The target was a bacterial HicB-like antitoxin of toxin-antitoxin system domain-containing protein.

Target sequence: MKRQYLVRIDKDVDSDWGASVPDLPGCVATGKTIDVALRRIESAIELHLRGLREDGIRVPPPRQRAVRPHRTPKQVRFYATVEVAA

Starting nanobody (VHH), numbered sequentially along the chain: QVQLQESGGGLVQPGSSLRLSCAASGFSFRLYAMHWVRQAPGKGPEWVSIIFLDPDIKNYATSVKGRFSISRDNPSKTLYLQMNSLRPEDSAVYYCAREDRYYGFGYGSLSSIGYRGQGTQVTVSS

In silico complex, binder last:
Amino acid sequence: MKRQYLVRIDKDVDSDWGASVPDLPGCVATGKTIDVALRRIESAIELHLRGLREDGIRVPPPRQRAVRPHRTPKQVRFYATVEVAA
Amino acid sequence: QVQLQESGGGLVQPGSSLRLSCAASGFSFRLYAMHWVRQAPGKGPEWVSIIFLDPDIKNYATSVKGRFSISRDNPSKTLYLQMNSLRPEDSAVYYCAREDRYYGFGYGSLSSIGYRGQGTQVTVSS
Repeated sequence: MKRQYLVRIDKDVDSDWGASVPDLPGCVATGKTIDVALRRIESAIELHLRGLREDGIRVPPPRQRAVRPHRTPKQVRFYATVEVAA
Repeated sequence: QVQLQESGGGLVQPGSSLRLSCAASGFSFRLYAMHWVRQAPGKGPEWVSIIFLDPDIKNYATSVKGRFSISRDNPSKTLYLQMNSLRPEDSAVYYCAREDRYYGFGYGSLSSIGYRGQGTQVTVSS
């Protein structure tokens, strides 16, 4: 089963690129480039979903792709959708 | 209820090593990136290190890189900080902290941290 997750991409002035998943608390990654951060967050989502299943926790459904968080800190650069095998 | 309990601090001489531990309970530990943060008297909190869901992926503040090593053991729900070559400026209360990305803060930022323990005191003095 494939699932799509909204991913938030952040960058502060002197930081690496940060990626987080609003629907999966604690699931984050970083990279020196956007491409690295996106690749790493995809792998992190896979680990997170596997951990949910191994812990017997129901995988939360992803929110709608078109829905954006109501308040966005100014370091947020963009959102992306990442598809993973569930 | 989320609980984090740090231990392993103490009074040591410069150049010494200490290993800090953080026992986690009340949440699925392995699903969260985890941080160490420290706070010296009269100063604001300082981010020290993060470890990701993949325990081989880690980052450190420039002030501690090469001297400190973060690790985690997911089966025992324990986070570690190995501190080597300790200096007087490392003296602080050390907190473990859970990543709280819901508030939309940047990576490695103090403002992304939602939960932390009571801390363990590290004092480095001659």

All structures and binding effects described here were computed with a model, not measured.

## Variant 1: Y107N

The substitution Y107N, in the nanobody's CDR3, left predicted binding essentially unchanged. The tyrosine had no steady partner on the target, and the asparagine only grazed target S15, so little was lost or gained. The starting design remained the current lead.

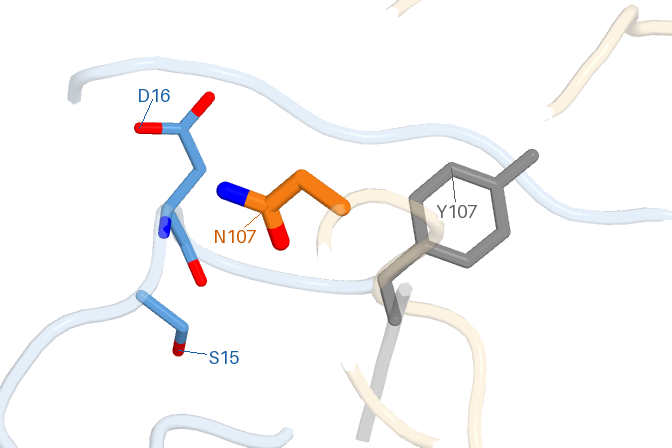
Y107N near target S15 and D16, with the earlier binder laid onto the new pose, the old side chain in gray, the new one in orange and target residues in blue. Only one of the repeated predictions is pictured each time, with dashes for its possible hydrogen bonds; the text follows the consensus of the predictions, so the two can differ.

## Variant 2: L31H

With L31H in CDR1, the design ranked far worse. L31 had rested against target H48, G51 and L52 and made a backbone hydrogen bond to H48, whereas the variant could not be placed with confidence. A rigid, polar ring may fit poorly against this stretch of target helix.

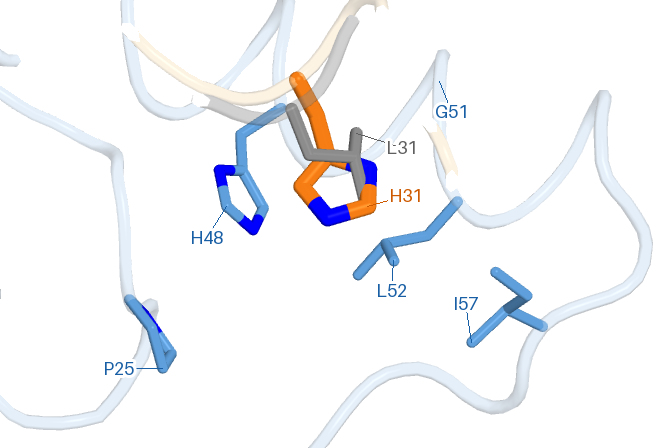
L31H with target P25, H48, G51, L52 and I57.

## Variant 3: F52Y

Predicted binding was far weaker after F52Y in CDR2. The phenylalanine had lain across V28, A29 and T30 of a target strand, and no reliable pose emerged with tyrosine. Since the two differ by just a hydroxyl, the site may lack either room or a hydrogen-bond partner for that group.

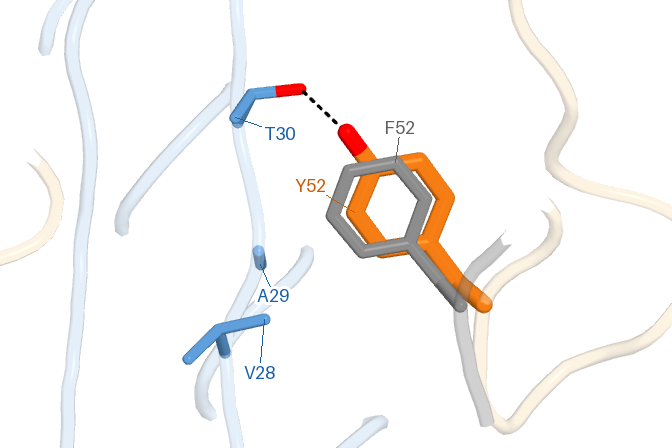
F52Y beside target V28, A29 and T30.

## Variant 4: S28N

S28N, in CDR1, was computed to be unfavorable. Serine and asparagine both made only glancing contact with target D55 and I57, so the contacts did not explain the loss. Serine was kept.

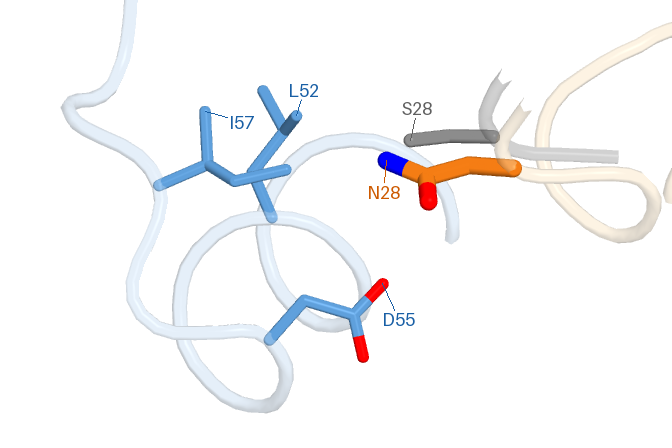
S28N near target L52, D55 and I57.

## Variant 5: Y107T

The CDR3 variant Y107T ranked about level with the current lead. Neither residue held a steady contact with the target. Nearby, binder Y103 gained packing against target R8, but this brought no net benefit and the substitution was not carried forward.

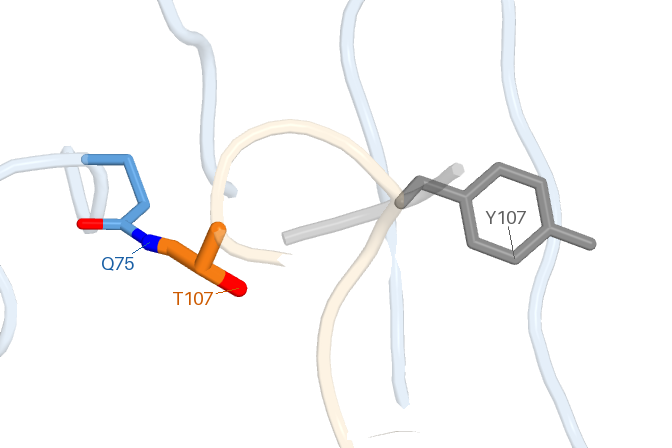
Y107T and target Q75, with the earlier binder superposed on the new pose.

## Variant 6: F52N

F52N in CDR2 greatly reduced predicted binding. It removed the ring that had covered target V28, A29 and T30, and the binding pose became uncertain. Together with F52Y, this suggested that the strand suits a broad, wholly nonpolar side chain, which neither replacement offered.

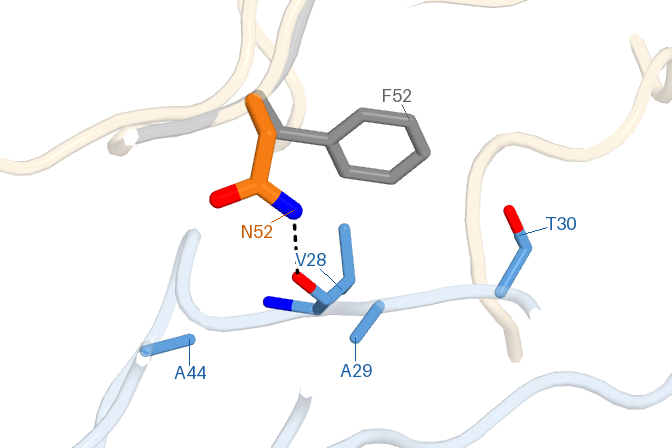
F52N with target V28, A29, T30 and A44.

## Variant 7: E99Y

E99Y, at the start of CDR3, ranked far worse. Tyrosine packed against target V28, as glutamate had, while binder F105 gained contact with target D10 and binder Y107 packed against and hydrogen-bonded to target D16. These contacts did not account for the drop, a reminder that additional contacts need not make a better design.

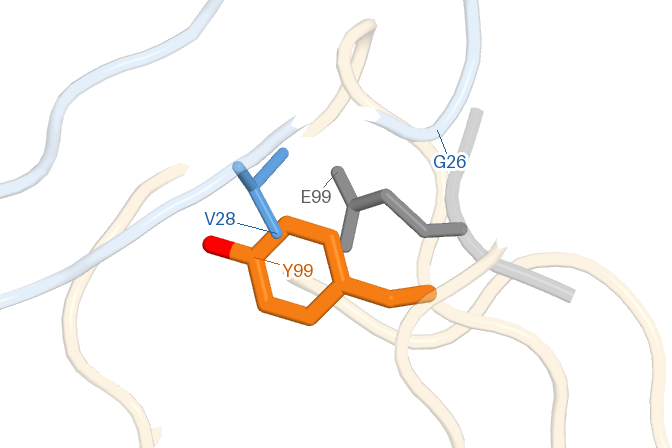
E99Y beside target G26 and V28.

## Variant 8: R30Y

The CDR1 substitution R30Y was computed to be highly unfavorable. Arginine had packed against target G51 and formed salt bridges with E54 and D55 on the same helix. The variant had no dependable pose, plausibly because a neutral ring cannot supply the positive charge that complements this acidic pair.

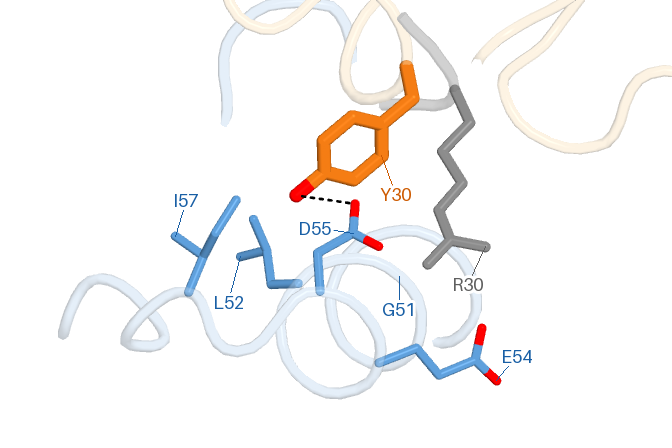
R30Y with target G51, L52, E54, D55 and I57.

## Variant 9: R30K

Predicted binding was stronger with R30K at the same CDR1 position. Lysine preserved the packing against target G51 and the salt bridges to E54 and D55, supporting the idea that charge mattered here. The matching contacts did not reveal why it outranked arginine. This variant became the current lead.

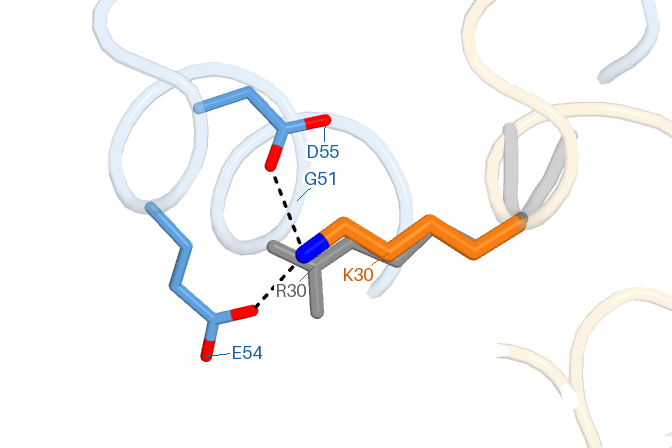
R30K beside target G51, E54 and D55.

## Variant 10: Y107S

Adding Y107S to the R30K design left predicted binding about the same. In this lead, Y107 of CDR3 lay against target D16 and T30, while serine made no lasting contact. That packing therefore seemed to contribute little, and the lead stayed as it was.

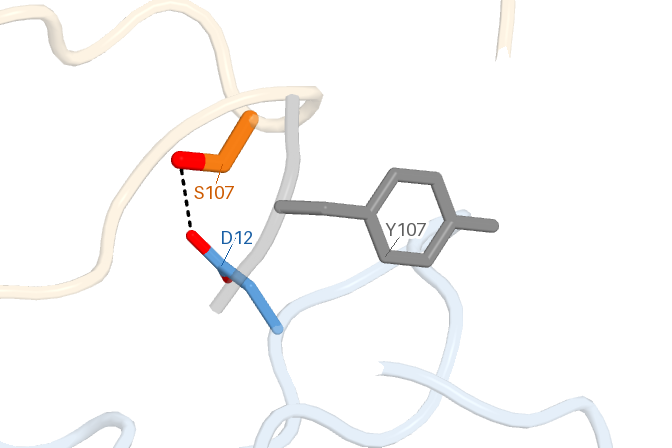
Y107S and target D12, with the earlier binder overlaid on the new pose.

## Variant 11: Y107M

Y107M was computed to be roughly neutral and was not adopted. Methionine kept the tyrosine's contact with target T30 but lost the one with D16. With asparagine, threonine, serine and methionine all tolerated, this CDR3 position appeared to have little influence on the interface.

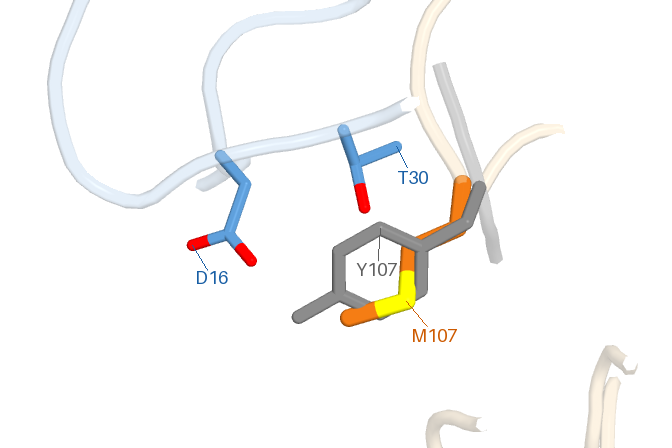
Y107M near target D16 and T30.

## Variant 12: F105R

The ranking hardly moved with F105R in CDR3, and the current lead was retained. Phenylalanine had lacked a steady target contact, whereas arginine packed against target D12 and formed a salt bridge with it. Binder S28 also gained a hydrogen bond to target D55. The cost of desolvating charges and ordering a flexible side chain may have offset these gains.

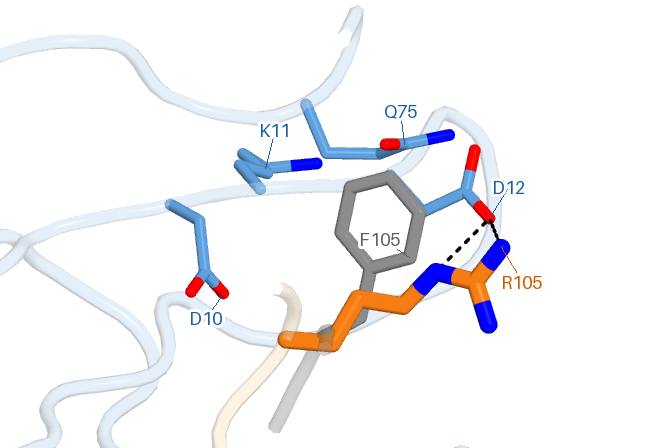
F105R with target D10, K11, D12 and Q75.

## Variant 13: L31Y

L31Y in CDR1 made predicted binding much weaker. Leucine had fitted against target H48, G51 and L52, but the model found no convincing complex with tyrosine. Glycine has no side chain and lets a partner approach a helix closely, so there may have been too little space near G51 for the ring of either tyrosine or histidine.

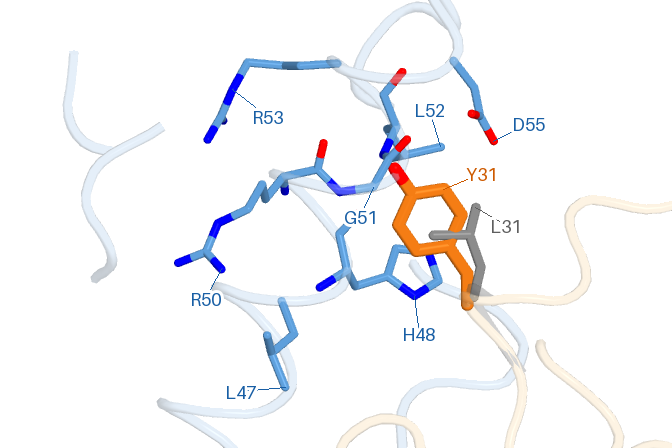
L31Y laid onto the earlier design's pose, with target L47, H48, R50, G51, L52, R53 and D55.

## Variant 14: A33I

The CDR1 variant A33I ranked far below the current lead. A33 had shared a backbone-to-backbone hydrogen bond with target G26, and with isoleucine the pose was no longer trustworthy. Such a bond holds two main chains close together, and a bulkier, beta-branched side chain probably obstructed that approach.

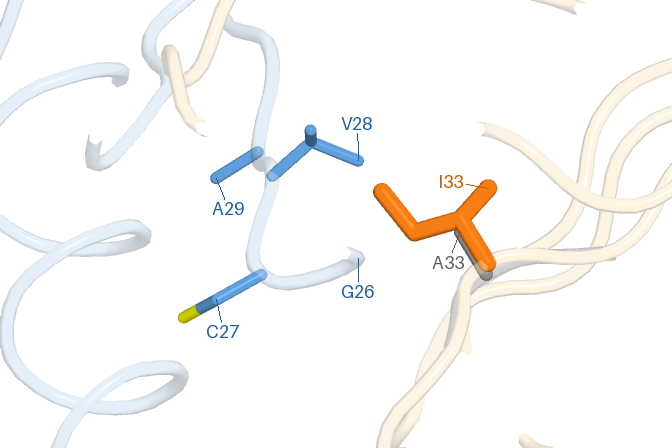
A33I superposed on the earlier design's pose, with target G26, C27, V28 and A29.

## Variant 15: I57Q

I57Q, in the binder's CDR2, improved predicted binding. Isoleucine had made no consistent contact, while glutamine packed against target R40, and its polar amide may be a better neighbor for that charged residue. Contacts also appeared between binder L53 and target C27 and between binder F105 and target T30. The design carrying R30K and I57Q became the current lead.

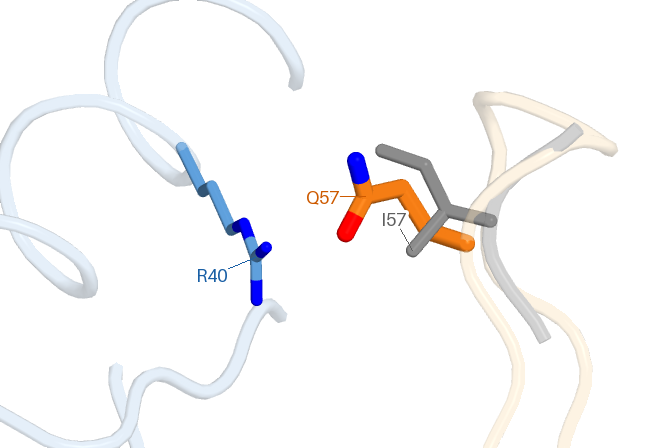
Binder substitution I57Q beside target R40.

## Variant 16: L31T

With L31T in CDR1, the design ranked better. Threonine retained leucine's backbone hydrogen bond to target H48 and its packing against H48, G51 and L52. Binder L53 and F105 lost their respective contacts with target C27 and T30, which suggested that these were dispensable. The contacts alone did not explain the gain, although a compact side chain may sit more easily where rings seemed crowded. L31T joined R30K and I57Q in the current lead.

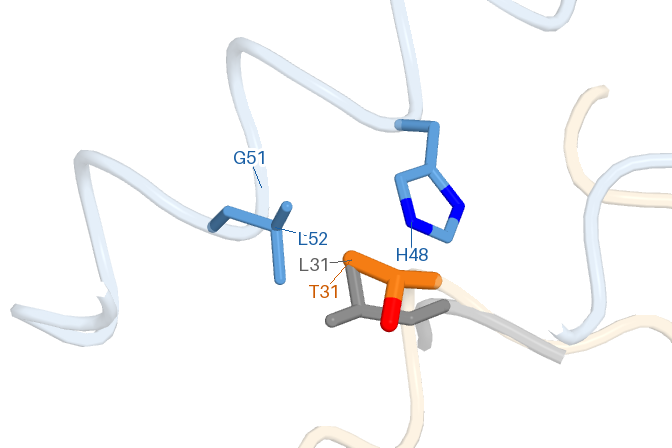
L31T with target H48, G51 and L52.

## Variant 17: L53F

Predicted binding was sharply reduced by L53F in CDR2. Leucine had nestled against L47 and H48 of the target helix, and the variant yielded no well-defined complex. Phenylalanine is also hydrophobic, so its larger size and rigid shape were the likelier problem. Leucine stayed.

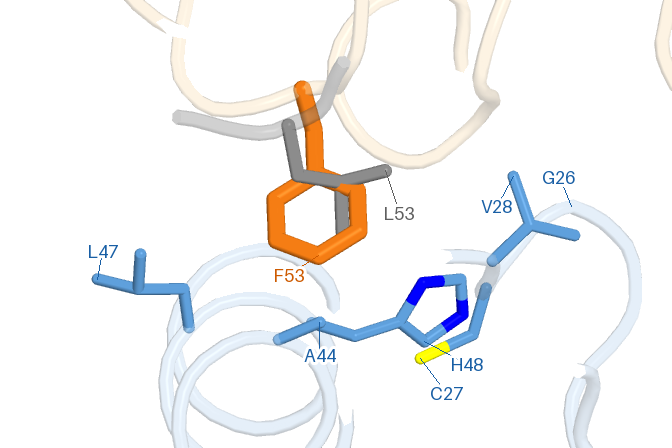
L53F with target G26, C27, V28, A44, L47 and H48.

## The final design

The best design overall combined R30K, L31T and I57Q. It ranked far better than the starting nanobody, and its interface was predicted with confidence.

Final sequence: QVQLQESGGGLVQPGSSLRLSCAASGFSFKTYAMHWVRQAPGKGPEWVSIIFLDPDQKNYATSVKGRFSISRDNPSKTLYLQMNSLRPEDSAVYYCAREDRYYGFGYGSLSSIGYRGQGTQVTVSS

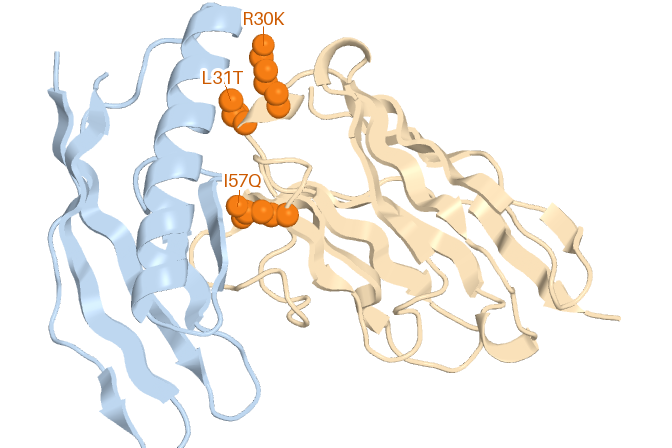
The whole final complex, with the target in pale blue, the binder in pale orange and the side chains that differ from the start as orange spheres.

## What the predictions favored

Along the target helix spanning L47 to D55, the predictions favored charge complementarity and side chains of modest bulk. Binder position 30 called for a positive charge opposite target E54 and D55, with lysine ahead of arginine. Threonine was the best residue tried at binder position 31, against target H48, G51 and L52, and leucine was preferred to phenylalanine at position 53.

Along the target loop and strand from P25 to T30, they favored keeping the binder's small A33, with its backbone bond to target G26, and the nonpolar ring of binder F52 over target V28 to T30. Glutamate was preferred to tyrosine at binder position 99. Beside target R40, polar glutamine outranked isoleucine at binder position 57. Binder Y32, N59, Y102 and Y103 also contacted the target in the final model, but their preferences were not tested.

The substitutions to avoid, by these predictions, were aromatic rings at binder positions 30, 31, 53 and 99, added bulk at 33, polar groups at 52 and, less severely, asparagine at 28. Those tried at 105 and 107 made little difference, even when they added a salt bridge. Every predicted gain came from CDR1 or CDR2, through a side chain that preserved existing contacts in a more compact form or placed a polar group beside a charged target residue.